The target, a lipocalin/cytosolic fatty-acid binding domain-containing protein from Campylobacterota, posed a problem of mixed chemistry. Its site combined phenylalanine, isoleucine and tyrosine side chains, which favor burial, with charged groups and backbone atoms that need water or a polar partner.

Target sequence: MKFLFLTIFFSSSIFANTLVDIKKFSGLWYEIARIENSFQTSCVASSVEYKLQENNTYDVYNRCFENELNGKLIEYNGFAKLENNQLFMRYFFIFRASYKIEYLNDYKTAVVSNDDYSNLWIMSRTPNIDKNELKKILDDLKNKMDISKLIFTKLDPKGRYK

Starting minibinder, 91 residues: MKLEIDLDFDLNDKQMKKARKVARKAIRKLVKKAGMDGLIESLDESDFSEFKTPQDLGENYKEFAEYLMDPLGVDVEEEKEEFVKEVRELA

Backbone model:
Amino acid sequence: MKFLFLTIFFSSSIFANTLVDIKKFSGLWYEIARIENSFQTSCVASSVEYKLQENNTYDVYNRCFENELNGKLIEYNGFAKLENNQLFMRYFFIFRASYKIEYLNDYKTAVVSNDDYSNLWIMSRTPNIDKNELKKILDDLKNKMDISKLIFTKLDPKGRYK
Amino acid sequence: MKLEIDLDFDLNDKQMKKARKVARKAIRKLVKKAGMDGLIESLDESDFSEFKTPQDLGENYKEFAEYLMDPLGVDVEEEKEEFVKEVRELA
């Protein structure tokens, strides 16, 4: 308990806007919750995969299933560049967005959002999240946004994402 | 389902500037038809100068339009035909 508190305190409070390790952030993230957006209106079991490239950018694979866990796989590709704690996203060459990694716990859990919280994701390396950690994330977000807008994503407990 | 788009021809710089405007307008129609109006601001701010040829514009259009067709089930054939026709008319 005390050791975990110290680790979290160092990770989150000292280095807001600090460098995120592009290699450690890479790979698969399950969506725990989101604010609704144009690309995900019918999505369940959403995930994102950041595949690190030799030029230190990501190929981005966004996936979900339409309406139900046995629904049609929806997949679209993007590009991302991570600088400090900012993700600079591009989809279909022309749609750009910028998101901040505003919470990162040992590269296992993350919160990613834009400046006005019109887009936000709570993400985890597993298809679940510790209840106490989620409560702390939500308590913090209550001070910044209307958390009633969050959609808690229906996930496959076995972690199927494609 | 794959769209067939063939814009393998050359335009001069003036024609190409017009082609980029046509392509942006065409993508905007797709965005609205798909009910993705949240993308309009990003589209209006986007930089189309990276598309150097009509073929580049066609490939970009195809990628987005095919996503709208499958998996999203949006019928884009009329919009695609209009886009292709308008670009060809600039030559």

All structures were computed, and whether a substitution strengthened, weakened or maintained binding was likewise decided by calculation, not measurement. In the starting model, the binder's first three helices and adjoining loops met target F92, F93, I94 and F95, with further contacts to target S38, F39, K72, I74, Y76 and R96. Each variant was made from and compared with the current lead, initially the starting design.

## Variant 1: E50N+Y67V+D70M

E50N+Y67V+D70M was predicted to bind far worse, and no reliable complex emerged. In helix 3 of the current lead, Y67 had rested against target F39, Y76 and F92, and D70 had formed a salt bridge with target K72. Binder loop residue E50 had only grazed target R90 and R96. An aromatic ring and two negative charges were removed together, so their effects could not be separated.

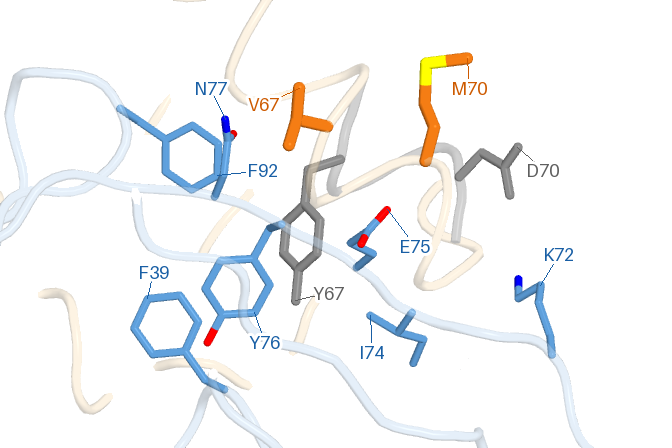
Y67V and D70M near target F39, K72, I74, Y76 and F92, with old side chains gray, new ones orange and target residues blue. Each close-up shows one of several predicted models, with close polar atoms joined by dashes; the text counts only contacts that most of the models share.

## Variant 2: F64N

F64N was predicted to weaken binding greatly. Binder F64, in helix 3, had lain against target F92 and F95, whereas the variant could not be placed with confidence. A small polar amide was probably a poor replacement for a ring that covered neighboring phenylalanines.

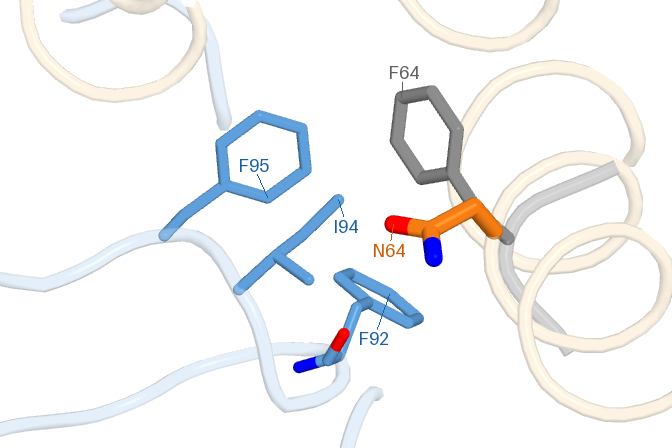
F64N, laid onto the earlier design's pose, with target F92, I94 and F95.

## Variant 3: M36S+L39W+P71E

The combination M36S+L39W+P71E was predicted to bind much worse. In helix 2, binder W39 kept target F39 and F95 and added F92, while binder D47 gained contacts with target I94 and R96. However, serine lost the packing of loop residue M36 against target S38 and F39. Glutamate in helix 3 gave up P71's packing on target I74 and backbone hydrogen bond to target K72, and binder S46 left target I94. These losses may have outweighed the gains.

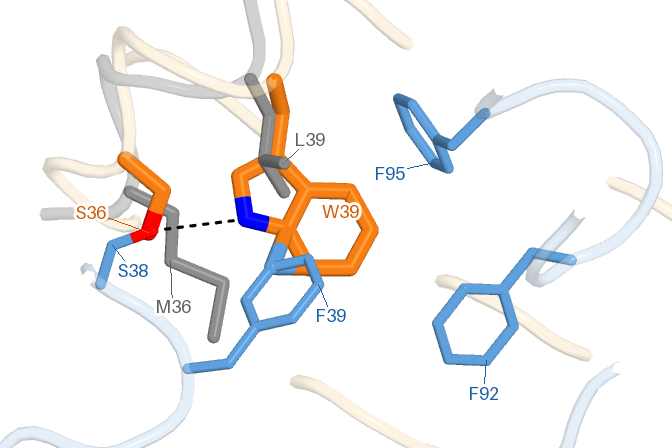
L39W and M36S with target S38, F39, F92 and F95.

## Variant 4: N60D

With N60D, the design was predicted to bind worse. Binder N60, in helix 3, had hydrogen-bonded to the backbone of target F92, but aspartate only brushed target F92, F93 and I94. Aspartate lacks the amide's hydrogen-bond donor, and its charge was probably unwelcome beside these nonpolar residues.

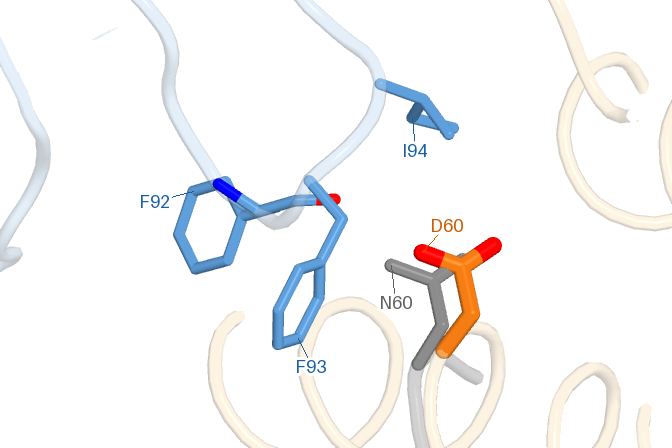
N60D beside target F92, F93 and I94.

## Variant 5: Y67V

Y67V alone was predicted to weaken binding severely. No dependable pose remained once the ring touching target F39, Y76 and F92 was gone, presumably because valine was too short to span them. This substitution could therefore have sufficed for the result of variant 1.

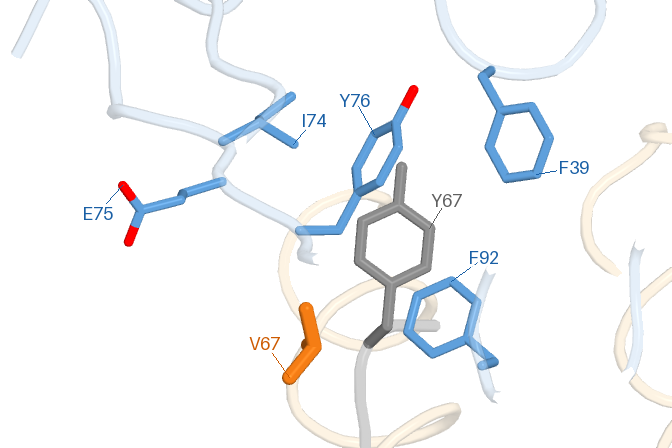
Y67V with target F39, I74, Y76 and F92.

## Variant 6: E63T+G73N

E63T+G73N was predicted to bind better and became the current lead. In helix 3, E63 had packed against target F92, and threonine also reached F93. Binder loop residue N73 made marginal contact with target K72, where glycine had made no steady contact, while binder N60 lost its hydrogen bond to the target backbone. A compact, uncharged side chain may have suited the aromatic pair better than glutamate, although neither substitution was tested alone.

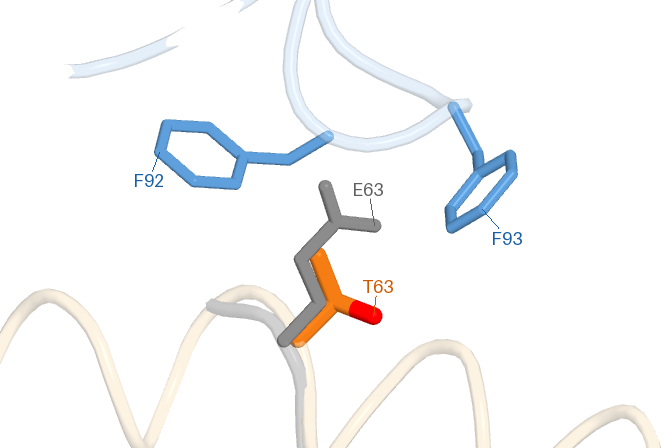
E63T beside target F92 and F93.

## Variant 7: E59K+N60V+L72K

Adding E59K+N60V+L72K was predicted to strengthen binding, and all three helix 3 substitutions were carried forward. K59 lay against target F93, whereas E59 had lacked a steady partner. V60 retained asparagine's contact with target F93 and added I94. Binder position 72 shifted its light contact from target I74 to S38, F39 and T41, and binder E50 gained a salt bridge with target R96. Better nonpolar coverage by valine and lysine's hydrocarbon stem was a plausible explanation, but the gain belonged to the set.

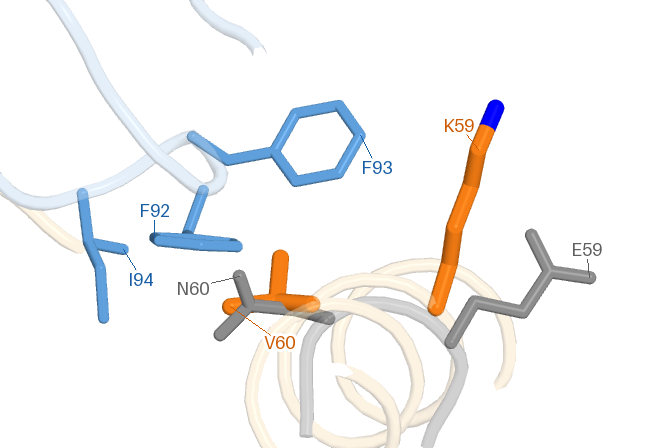
N60V and E59K with target F92, F93 and I94.

## Variant 8: F64V+P71V

The F64V+P71V variant was predicted to bind far worse. Binder V64 kept target F92 but lost F95, and V71 scarcely reached target I74, on which proline had rested. Binder V31 also left target F95, and the salt bridge from binder E50 to target R96 disappeared. Looser packing at either substituted position could have contributed.

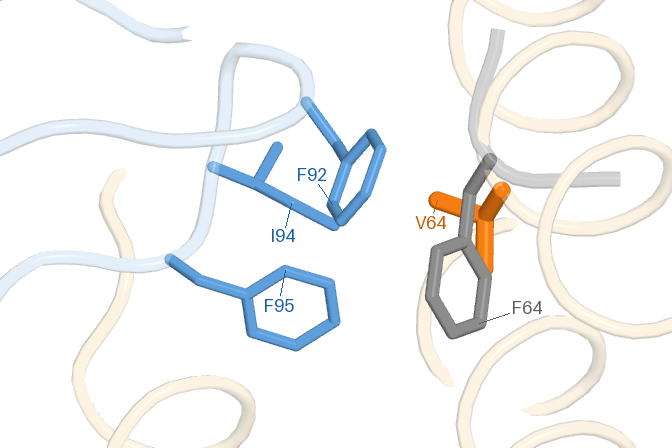
F64V with target F92, I94 and F95.

## Variant 9: M36L+D70E+N73D

M36L+D70E+N73D was predicted to weaken binding sharply. Binder M36 had covered target S38 and F39, but leucine merely skimmed S38. Binder E70 lost aspartate's salt bridge with target K72, and D73 lost asparagine's faint contact with that lysine. Preserving hydrophobicity at 36 and charge at 70 thus did not preserve their contacts in this combination, suggesting that length and shape mattered.

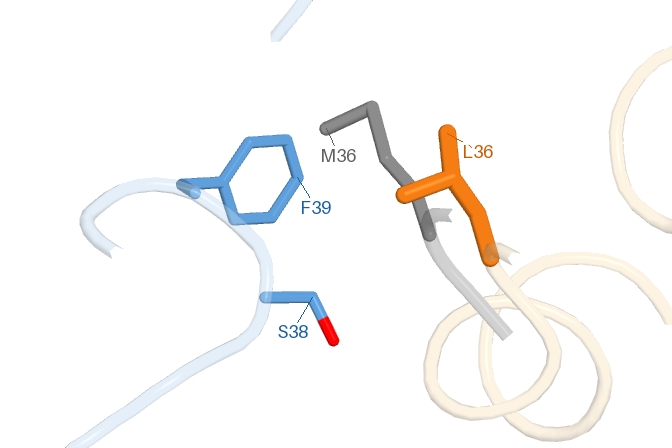
M36L beside target S38 and F39.

## Variant 10: Y67F

Y67F was predicted to leave binding about unchanged and was not adopted. Like tyrosine, phenylalanine contacted target F39, Y76 and F92, and binder K72 gained a hydrogen bond to the backbone of target S38. Set beside Y67V, this suggested that the ring mattered much more than the hydroxyl.

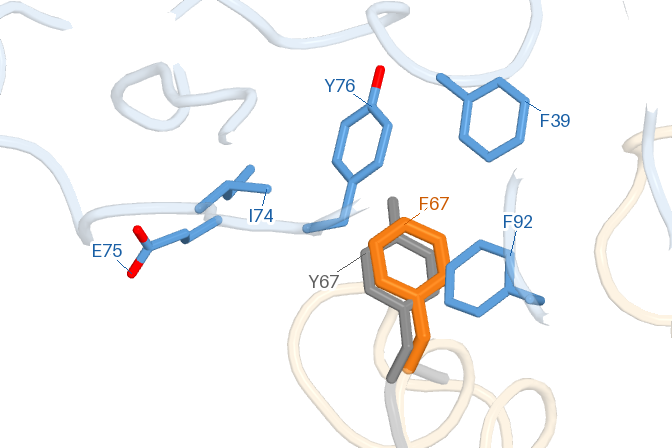
Y67F with target F39, I74, Y76 and F92.

## Variant 11: M36A

The design carrying M36A was predicted to bind much worse and yielded no trustworthy complex. Alanine's methyl group probably could not reach target S38 and F39 from the binder loop as the long, flexible methionine had. This single substitution isolated the importance of a position previously changed only in combinations.

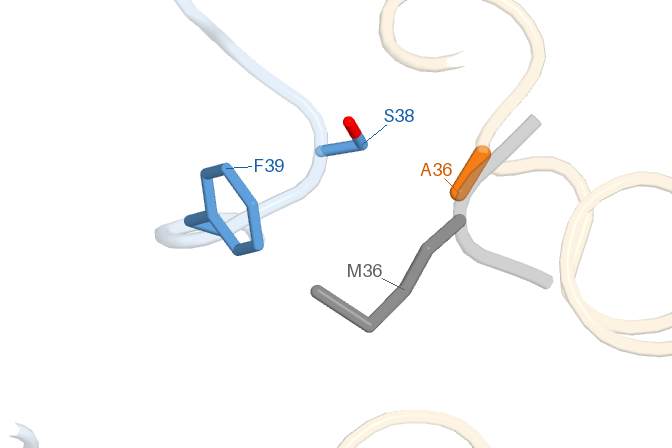
M36A beside target S38 and F39.

## Variant 12: F64V+Y67I

Together, F64V+Y67I were predicted to weaken binding greatly. Binder V64 held target F95 but lost F92, the reverse of variant 8, suggesting that valine could not bridge both rings. Binder I67 kept target Y76 and F92 but lost F39. The disruption extended to binder E50, K59 and P71, which lost their interactions with target R96, F93 and I74, respectively.

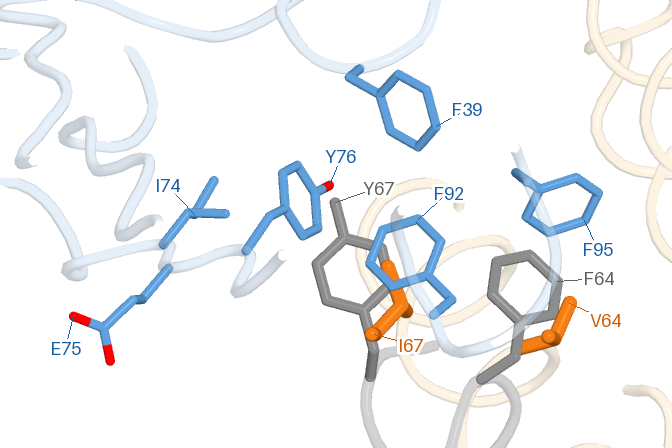
Y67I and F64V with target F39, Y76, F92 and F95.

## Variant 13: M36N+D37V+F51W

M36N+D37V+F51W was predicted to bind far worse, and its placement was uncertain. In the current lead, loop residue F51 had packed against target F93 and I94, M36 had covered target S38 and F39, and D37 in helix 2 had lightly touched target S38. Given M36A, losing methionine may have been enough, so tolerance for tryptophan at 51 remained unknown.

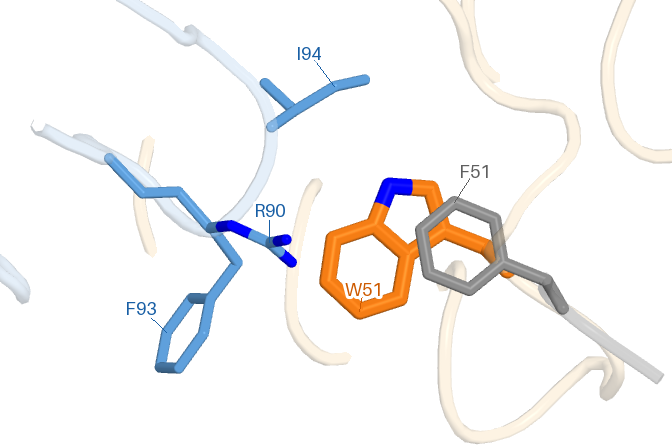
F51W with target R90, F93 and I94.

## Variant 14: S42H+F64V

Introducing S42H+F64V was predicted to weaken binding severely, leaving no reliable bound arrangement. Binder S42, in helix 2, had hydrogen-bonded to the backbone of target R96, and the bulkier histidine may not have fitted there. However, binder F64's ring against target F92 and F95 was also removed, a loss that had already accompanied large predicted declines.

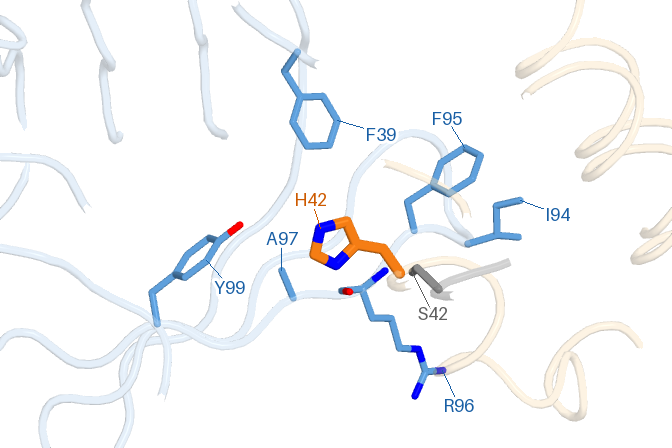
S42H near target I94, F95, R96 and A97.

## Variant 15: P71A

P71A was predicted to bind better and was carried into the current lead. Alanine preserved the packing against target I74, while its neighbors gained hydrogen bonds: binder Y67 to the backbone of target F39, the binder D70 backbone to target K72, and binder K72 to the backbone of target S38. Proline constrains the backbone and lacks an amide hydrogen, so helix-favoring alanine may have let helix 3 settle more comfortably against the target.

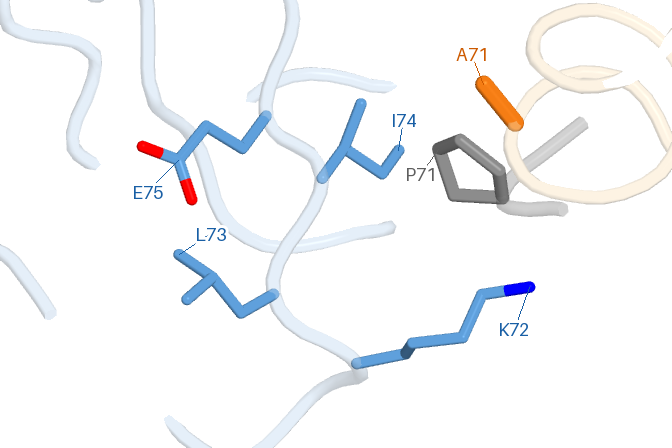
P71A with target K72, L73, I74 and E75.

## Variant 16: V60T+K72L

With V60T+K72L, the design was predicted to bind much worse. Binder K72 had hydrogen-bonded to target T41 and the backbone of S38, whereas leucine made no lasting contact. Binder T60 still lay against target F93 and I94, although binder S46 lost I94. The missing hydrogen bonds offered the most visible explanation, but a hydroxyl beside nonpolar residues might also have been costly.

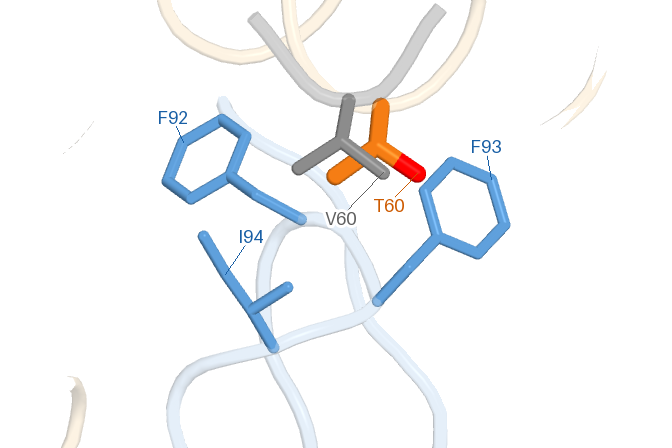
V60T with target F92, F93 and I94.

## Final design and target preferences

The best design overall was variant 15, carrying E59K+N60V+E63T+P71A+L72K+G73N. It was predicted to bind far better than the start, with a confidently modelled interface.

Final sequence: MKLEIDLDFDLNDKQMKKARKVARKAIRKLVKKAGMDGLIESLDESDFSEFKTPQDLGKVYKTFAEYLMDAKNVDVEEEKEEFVKEVRELA

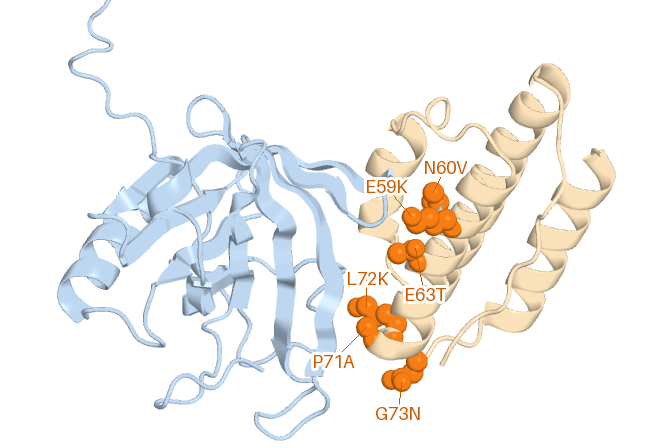
The final complex, with the target pale blue, the binder pale orange and side chains differing from the start as orange spheres.

The predictions favored broad nonpolar coverage of the target's phenylalanines: binder F64 across F92 and F95, tyrosine or phenylalanine at 67 against F39, Y76 and F92, and methionine at 36 against S38 and F39. Binder I27, V31, L39, L43, F48 and F51 completed the packing around target F93 to F95, though none was tested alone. Alanine was preferred to proline at binder position 71, while support for K59, V60 and T63 around target F93 came from combinations.

The favored polar contacts, also not isolated, joined binder D70 to target K72, binder K72 to target S38 and T41, binder S42 to the target R96 backbone, and binder E50 to a target arginine, R90 in the final model. The predictions argued against shortening binder M36, replacing the rings at 64 or 67 with smaller aliphatic or polar groups, and placing a negative charge at 60.